Reshaping a nanobody against a DUF211 protein

The target is a DUF211 domain-containing protein from an unclassified Candidatus Micrarchaeota archaeon: MSMHRAWLRSSTYKKRYSMVKVKLLVLDVMKPIDPGTIELSKSLNELPDVHLVDITITEVERKVEAIKILIEGTDLNYEAIRKLLERHGASIHNVERVTTNKV

The starting binder is a nanobody: QVKLQESGGGLVQPGESLTLSCAVSVRIGLVYSMGWYRQAPGKQREMVASILLSGYTDYLDSVKGRFTVSRDNTKNTVKLQMNSLKPEDTAIYYCNAGILGSSSTREYWGQGTQVTVSS

The site lies mostly on the target's beta strands, where hydrophobic Leu24, Val26, Leu52 and Leu70 mix with charged Lys23, Lys68, Glu72, Glu96 and Arg97. All structures and outcomes here are computed, and none has been tested in the lab. Numbering is sequential along each chain, rather than by an antibody scheme. Substitutions are always in the binder, and each variant is built on and compared with the current lead, initially the starting nanobody.

Q: CDR2 Asp58 grazes target Asn101, and CDR3 Glu107 forms a salt bridge with target Arg97. Is p.Asp58Asn with p.Glu107Ala worth pursuing?

A: No, it is predicted to bind far worse, with no reliable pose. Losing the salt bridge may be responsible, though two negative charges disappear together.

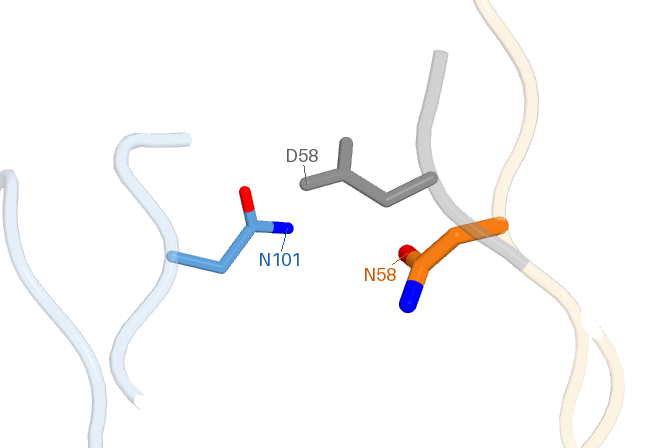
The p.Asp58Asn substitution near target Asn101, with the old side chain gray, the new one orange and target residues blue. Each close-up shows one of several predicted models, with close polar atoms joined by dashes; the text goes by what most predictions agree on, which may be fewer bonds.

Q: CDR2 Tyr56 rests against target Lys23 and hydrogen bonds to it and Asn101, while binder Glu107 pairs with target Arg97. In which direction does p.Tyr56Glu with p.Glu107Asp push binding?

A: Upward, by prediction, and this becomes the current lead. Asp107 keeps the salt bridge, while Glu56 only brushes target Gly73 and Thr74. These contacts do not explain the gain.

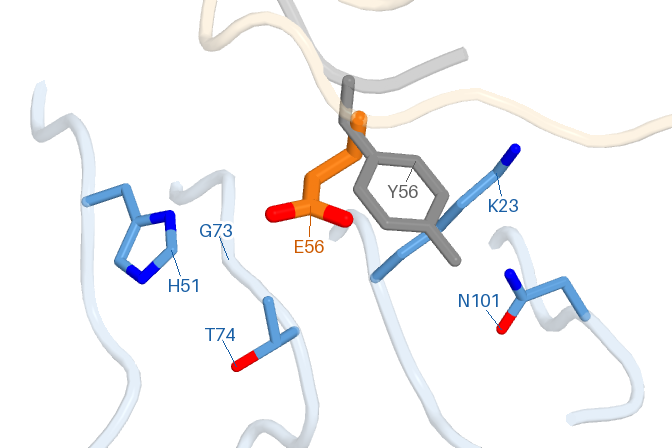
The p.Tyr56Glu substitution with target Lys23, Gly73, Thr74 and Asn101.

Q: CDR3 Thr105 touches target Val26 and hydrogen bonds to Glu96 and Arg97, the latter also binder Asp107's partner. Does p.Thr105Val with p.Asp107Glu improve recognition?

A: No, predicted recognition worsens sharply, and the pose becomes uncertain. Valine has threonine's shape but no hydroxyl, so lost hydrogen bonding is a plausible cause.

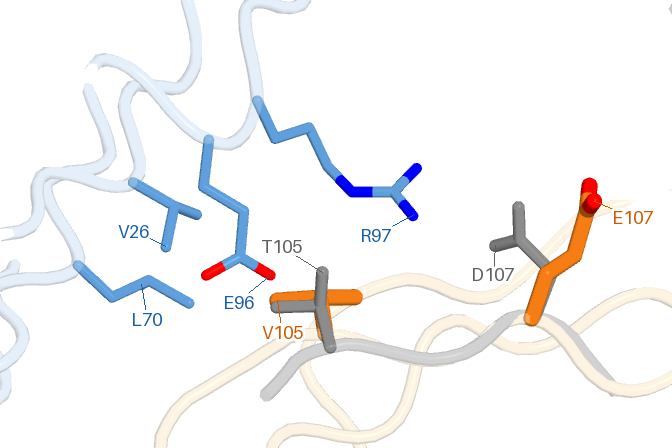
The p.Thr105Val and p.Asp107Glu substitutions overlaid on the lead's pose, with target Val26, Glu96 and Arg97.

Q: Binder Glu56 skims target Gly73 and Thr74, and binder Asp58 skims target Lys23 and Asn101. True or false: p.Glu56Ile with p.Asp58Glu would favor binding.

A: True, as modelled, and both are carried forward. Ile56 nestles against target His51, Gly73 and Thr74, and the longer Glu58 leans on Asn101. Closer packing probably helps, but neither substitution can take sole credit.

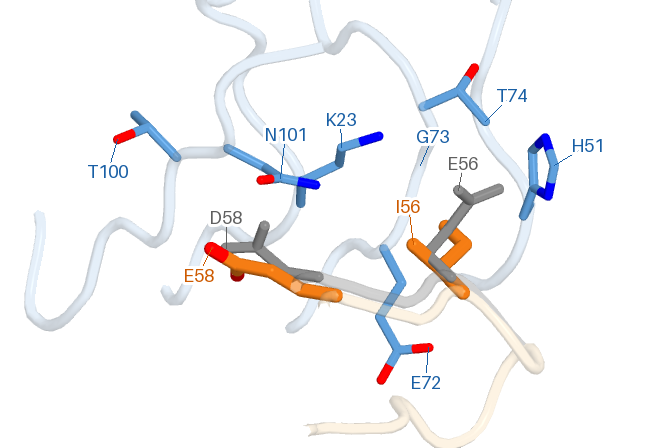
The p.Glu56Ile and p.Asp58Glu substitutions with target His51, Gly73, Thr74 and Asn101.

Q: CDR2 Leu53 lies against target Leu52 and makes a backbone hydrogen bond to Glu72; binder Asp107 pairs with target Arg97. Should p.Leu53Lys with p.Asp107Gln go into affinity maturation?

A: No, it is expected to undermine binding severely, and no dependable pose emerges. Either a charge beside the target's leucine or the lost salt bridge could be the cause.

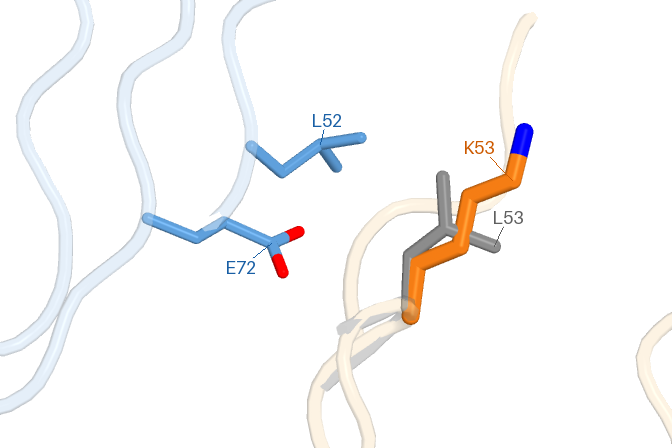
The p.Leu53Lys substitution with target Leu52 and Glu72.

Q: CDR3 Leu100 sits against target Lys68. Is p.Leu100Trp worth pursuing?

A: No, predicted binding is much worse, without a settled pose. Leucine can lie along the hydrocarbon stem of a lysine, whereas the broad, rigid indole may not fit.

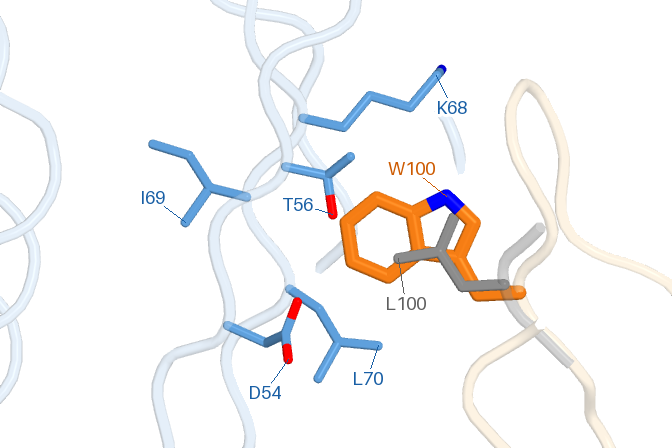
The p.Leu100Trp substitution with target Lys68 and Leu70.

Q: CDR2 Ser54 touches target Leu52 and hydrogen bonds to Glu72 through side chain and backbone; binder Thr57 has no lasting contact. Which way does p.Ser54Arg with p.Thr57His push binding?

A: Steeply downward in the prediction, leaving no trustworthy pose. Arginine could in principle pair with glutamate, but is probably too large for serine's place. His57 may also contribute.

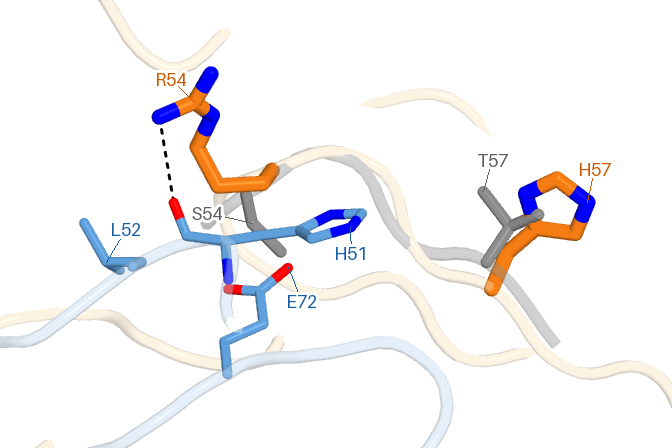
The p.Ser54Arg and p.Thr57His substitutions with target His51, Leu52 and Glu72.

Q: Binder Ile56 contacts target His51, Gly73 and Thr74, and CDR3 Ser103 makes a backbone hydrogen bond to target Lys68. Does p.Ile56Phe with p.Ser103Pro improve recognition?

A: No, modelled recognition is far poorer. Phe56 lies against target Lys23 instead, and Pro103 hardly reaches Lys68. Proline restricts the backbone and lacks an amide hydrogen, which may explain the lost bond, but either substitution could be costly.

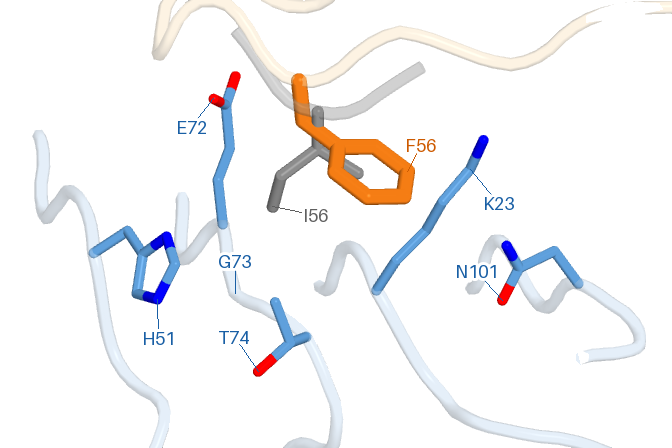
The p.Ile56Phe substitution with target Lys23, His51, Gly73 and Thr74.

Q: Binder Ser103 holds target Lys68 through a backbone hydrogen bond. True or false: p.Ser103Tyr would favor binding.

A: False; predicted binding is about the same, so the current lead stays. Tyr103 keeps that bond and adds contact with target Thr58, suggesting that the backbone matters more here than the side chain.

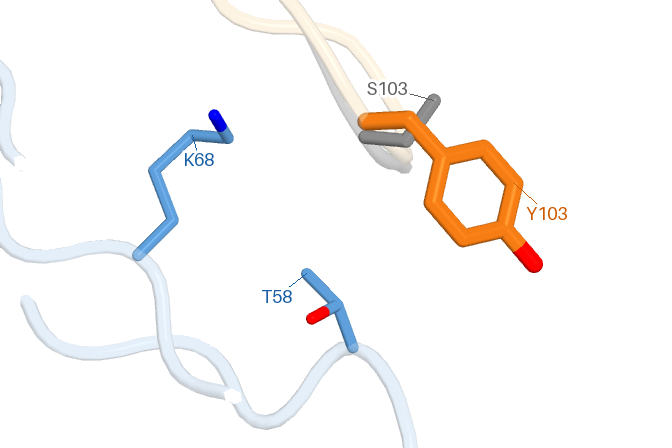
The p.Ser103Tyr substitution with target Thr58 and Lys68.

Q: Binder Leu53 meets target Leu52 and Glu72, and binder Ile56 meets target His51, Gly73 and Thr74. Should p.Leu53Pro with p.Ile56Arg go into affinity maturation?

A: No, computed binding falls heavily, and the placement is unreliable. Proline may disrupt the backbone hydrogen bond to target Glu72, while arginine brings positive charge near target Lys23. Their effects cannot be separated.

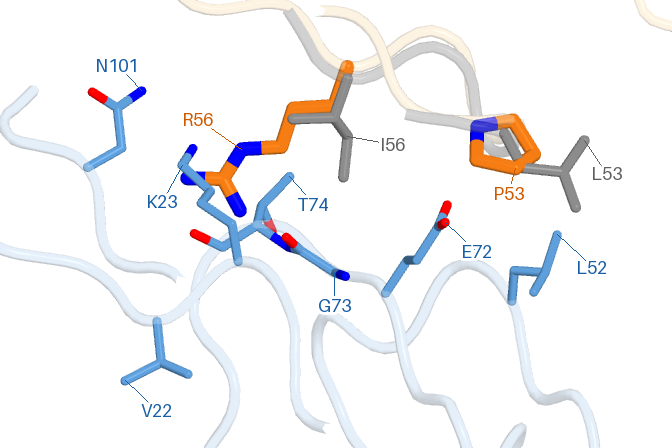
The p.Leu53Pro and p.Ile56Arg substitutions overlaid on the lead's pose, with target Lys23, Leu52, Glu72 and Thr74.

Q: In CDR1, Leu30 touches target Asp54, while Tyr32 covers target Leu24, Leu70 and Arg97 and hydrogen bonds to that arginine. Is p.Leu30Phe with p.Tyr32Gln worth pursuing?

A: No, it is predicted to bind far worse, with no convincing pose. Glutamine can hydrogen bond but probably cannot cover the leucines as a ring does. The bulkier Phe30 may hurt too.

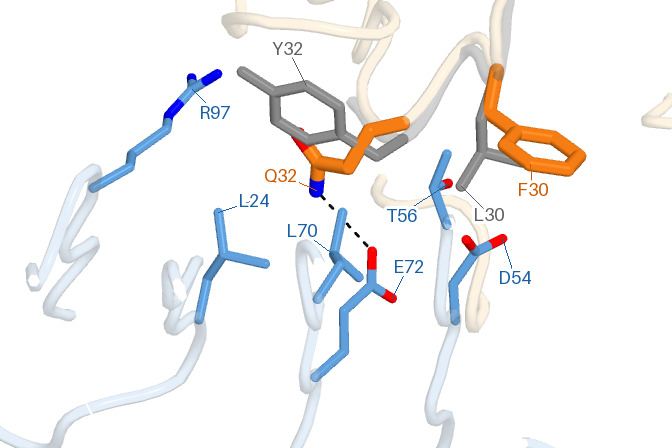
The p.Leu30Phe and p.Tyr32Gln substitutions with target Leu24, Asp54, Leu70 and Arg97.

Q: Binder Glu58 leans on target Asn101. In which direction does p.Glu58Met push binding?

A: Upward, by prediction, giving a new current lead. Met58 spreads across target Lys23, Thr99 and Asn101. A flexible, nonpolar chain seems to suit their carbon surfaces, with no charge to strip of water.

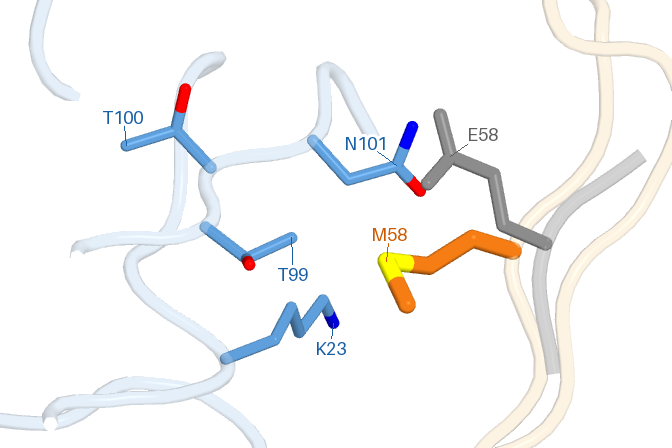
The p.Glu58Met substitution with target Lys23, Thr99 and Asn101.

Q: The binder's own Leu52, in CDR2, rests on target Lys23 and Glu72. Does p.Leu52Lys improve recognition?

A: No, predicted recognition deteriorates greatly, and no firm pose remains. Any attraction to target Glu72 may be outweighed by repulsion from Lys23 and the loss of leucine's packing.

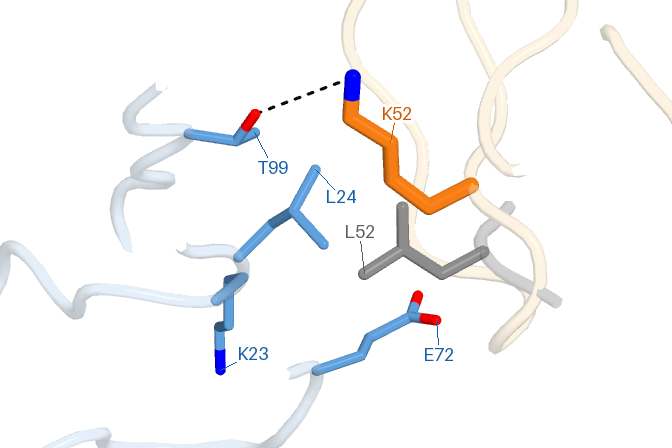
The p.Leu52Lys substitution with target Lys23 and Glu72.

Q: Binder Tyr32 spans target Leu24, Leu70 and Arg97. True or false: p.Tyr32Asp would favor binding.

A: False; it is expected to disfavor binding strongly, and the pose is unresolved. Aspartate might attract the arginine, but likely leaves the leucines uncovered. This time the loss traces to position 32 alone.

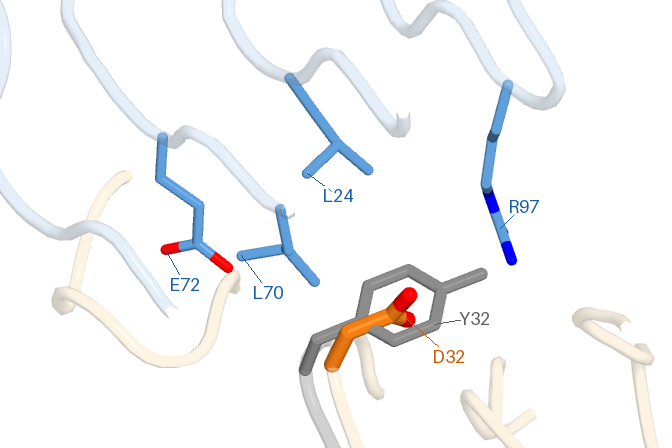
The p.Tyr32Asp substitution with target Leu24, Leu70 and Arg97.

Q: Binder Asp107 forms a salt bridge with target Arg97. Should p.Asp107Glu go into affinity maturation?

A: It is optional; predicted binding barely moves, and the current lead keeps aspartate. Glu107 makes the same bridge, so either acid seems to serve. In hindsight, this points to p.Tyr56Glu for the earlier gain and p.Thr105Val for the earlier loss.

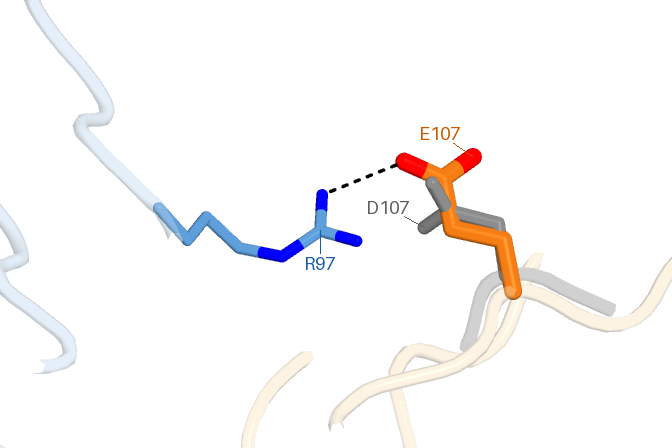
The p.Asp107Glu substitution with target Arg97.

Q: Binder Tyr32 covers target Leu24 and Leu70 and bonds to Arg97, while binder Ser54 bonds to target Glu72. Is p.Tyr32Lys with p.Ser54Phe worth pursuing?

A: No, modelled binding is far worse, with no credible pose. Lysine puts charge over the leucines and near the arginine, and phenylalanine trades a hydroxyl for bulk. Either might suffice.

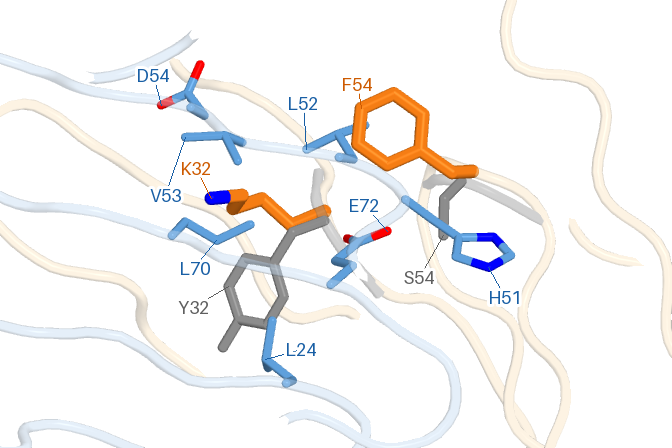
The p.Tyr32Lys and p.Ser54Phe substitutions overlaid on the lead's pose, with target Leu24, Leu52, Leu70 and Glu72.

Q: Binder Leu52 contacts target Lys23 and Glu72, and binder Asp107 pairs with target Arg97. Which way does p.Leu52Arg with p.Asp107Tyr push binding?

A: Far downward, as computed, and the pose is uncertain. Arginine may repeat lysine's trouble at position 52, and tyrosine cannot form the salt bridge.

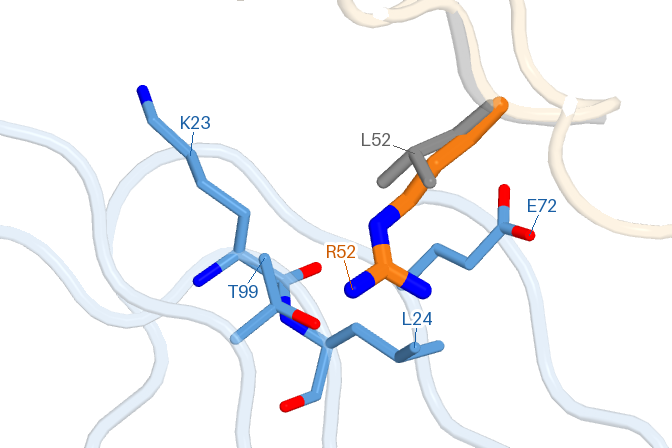
The p.Leu52Arg substitution overlaid on the lead's pose, with target Lys23 and Glu72.

Q: Binder Tyr32 lies over target Leu24, Leu70 and Arg97, and binder Met58 over target Lys23, Thr99 and Asn101. Does p.Tyr32Leu with p.Met58Asn improve recognition?

A: No, predicted recognition is much worse, without a reliable pose. Leucine is hydrophobic but lacks tyrosine's ring and hydroxyl, and asparagine probably gives up methionine's packing. The loss could come from either.

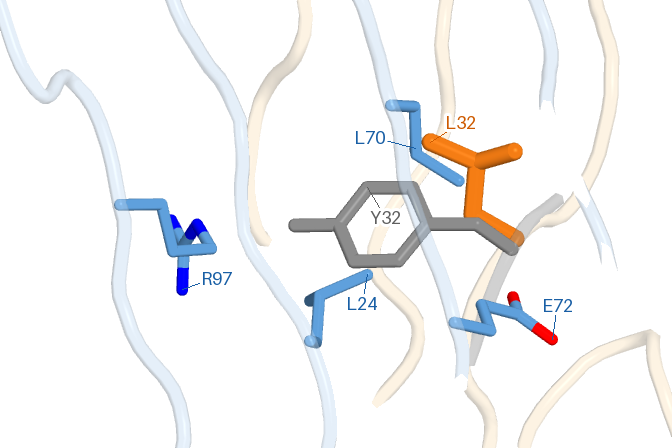
The p.Tyr32Leu substitution overlaid on the lead's pose, with target Leu24, Leu70 and Arg97.

The best design carries p.Tyr56Ile, p.Asp58Met and p.Glu107Asp. It has a confidently modelled interface and is predicted to bind far better than the starting nanobody: QVKLQESGGGLVQPGESLTLSCAVSVRIGLVYSMGWYRQAPGKQREMVASILLSGITMYLDSVKGRFTVSRDNTKNTVKLQMNSLKPEDTAIYYCNAGILGSSSTRDYWGQGTQVTVSS

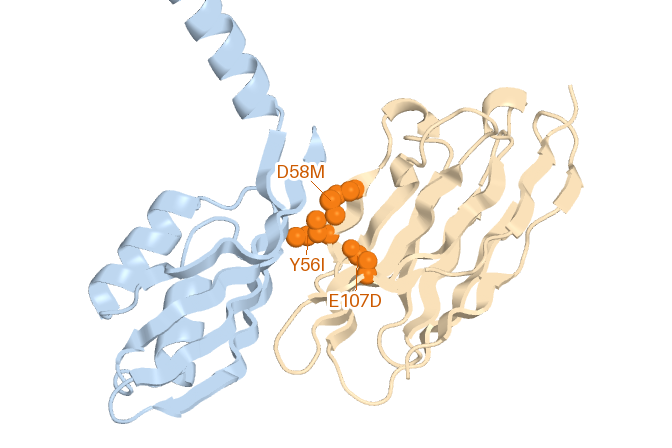
The final complex, with the target pale blue, the binder pale orange and the side chains that differ from the start as orange spheres.

The predictions favor a binder that engages target Arg97 with Tyr32, Thr105 and an acid at 107, the tyrosine also covering target Leu24 and Leu70 and the threonine bonding to Glu96. Around target Glu72, they favor leucines at binder positions 52 and 53 and a small hydroxyl side chain at 54. Near target Lys68, they favor Leu100 and a backbone hydrogen bond from 103, where serine or tyrosine serves. The room for improvement appears to lie in nonpolar CDR2 packing, with Ile56 against target His51, Gly73 and Thr74, and Met58 against Lys23, Thr99 and Asn101.

The clearest things to avoid, by prediction, are lysine at binder position 52, aspartate at 32 and tryptophan at 100. Paired substitutions also argue, less directly, against any other replacement tried at 32, bulk at 54, proline at 53 or 103, and losing the hydroxyl at 105 or the charge at 107.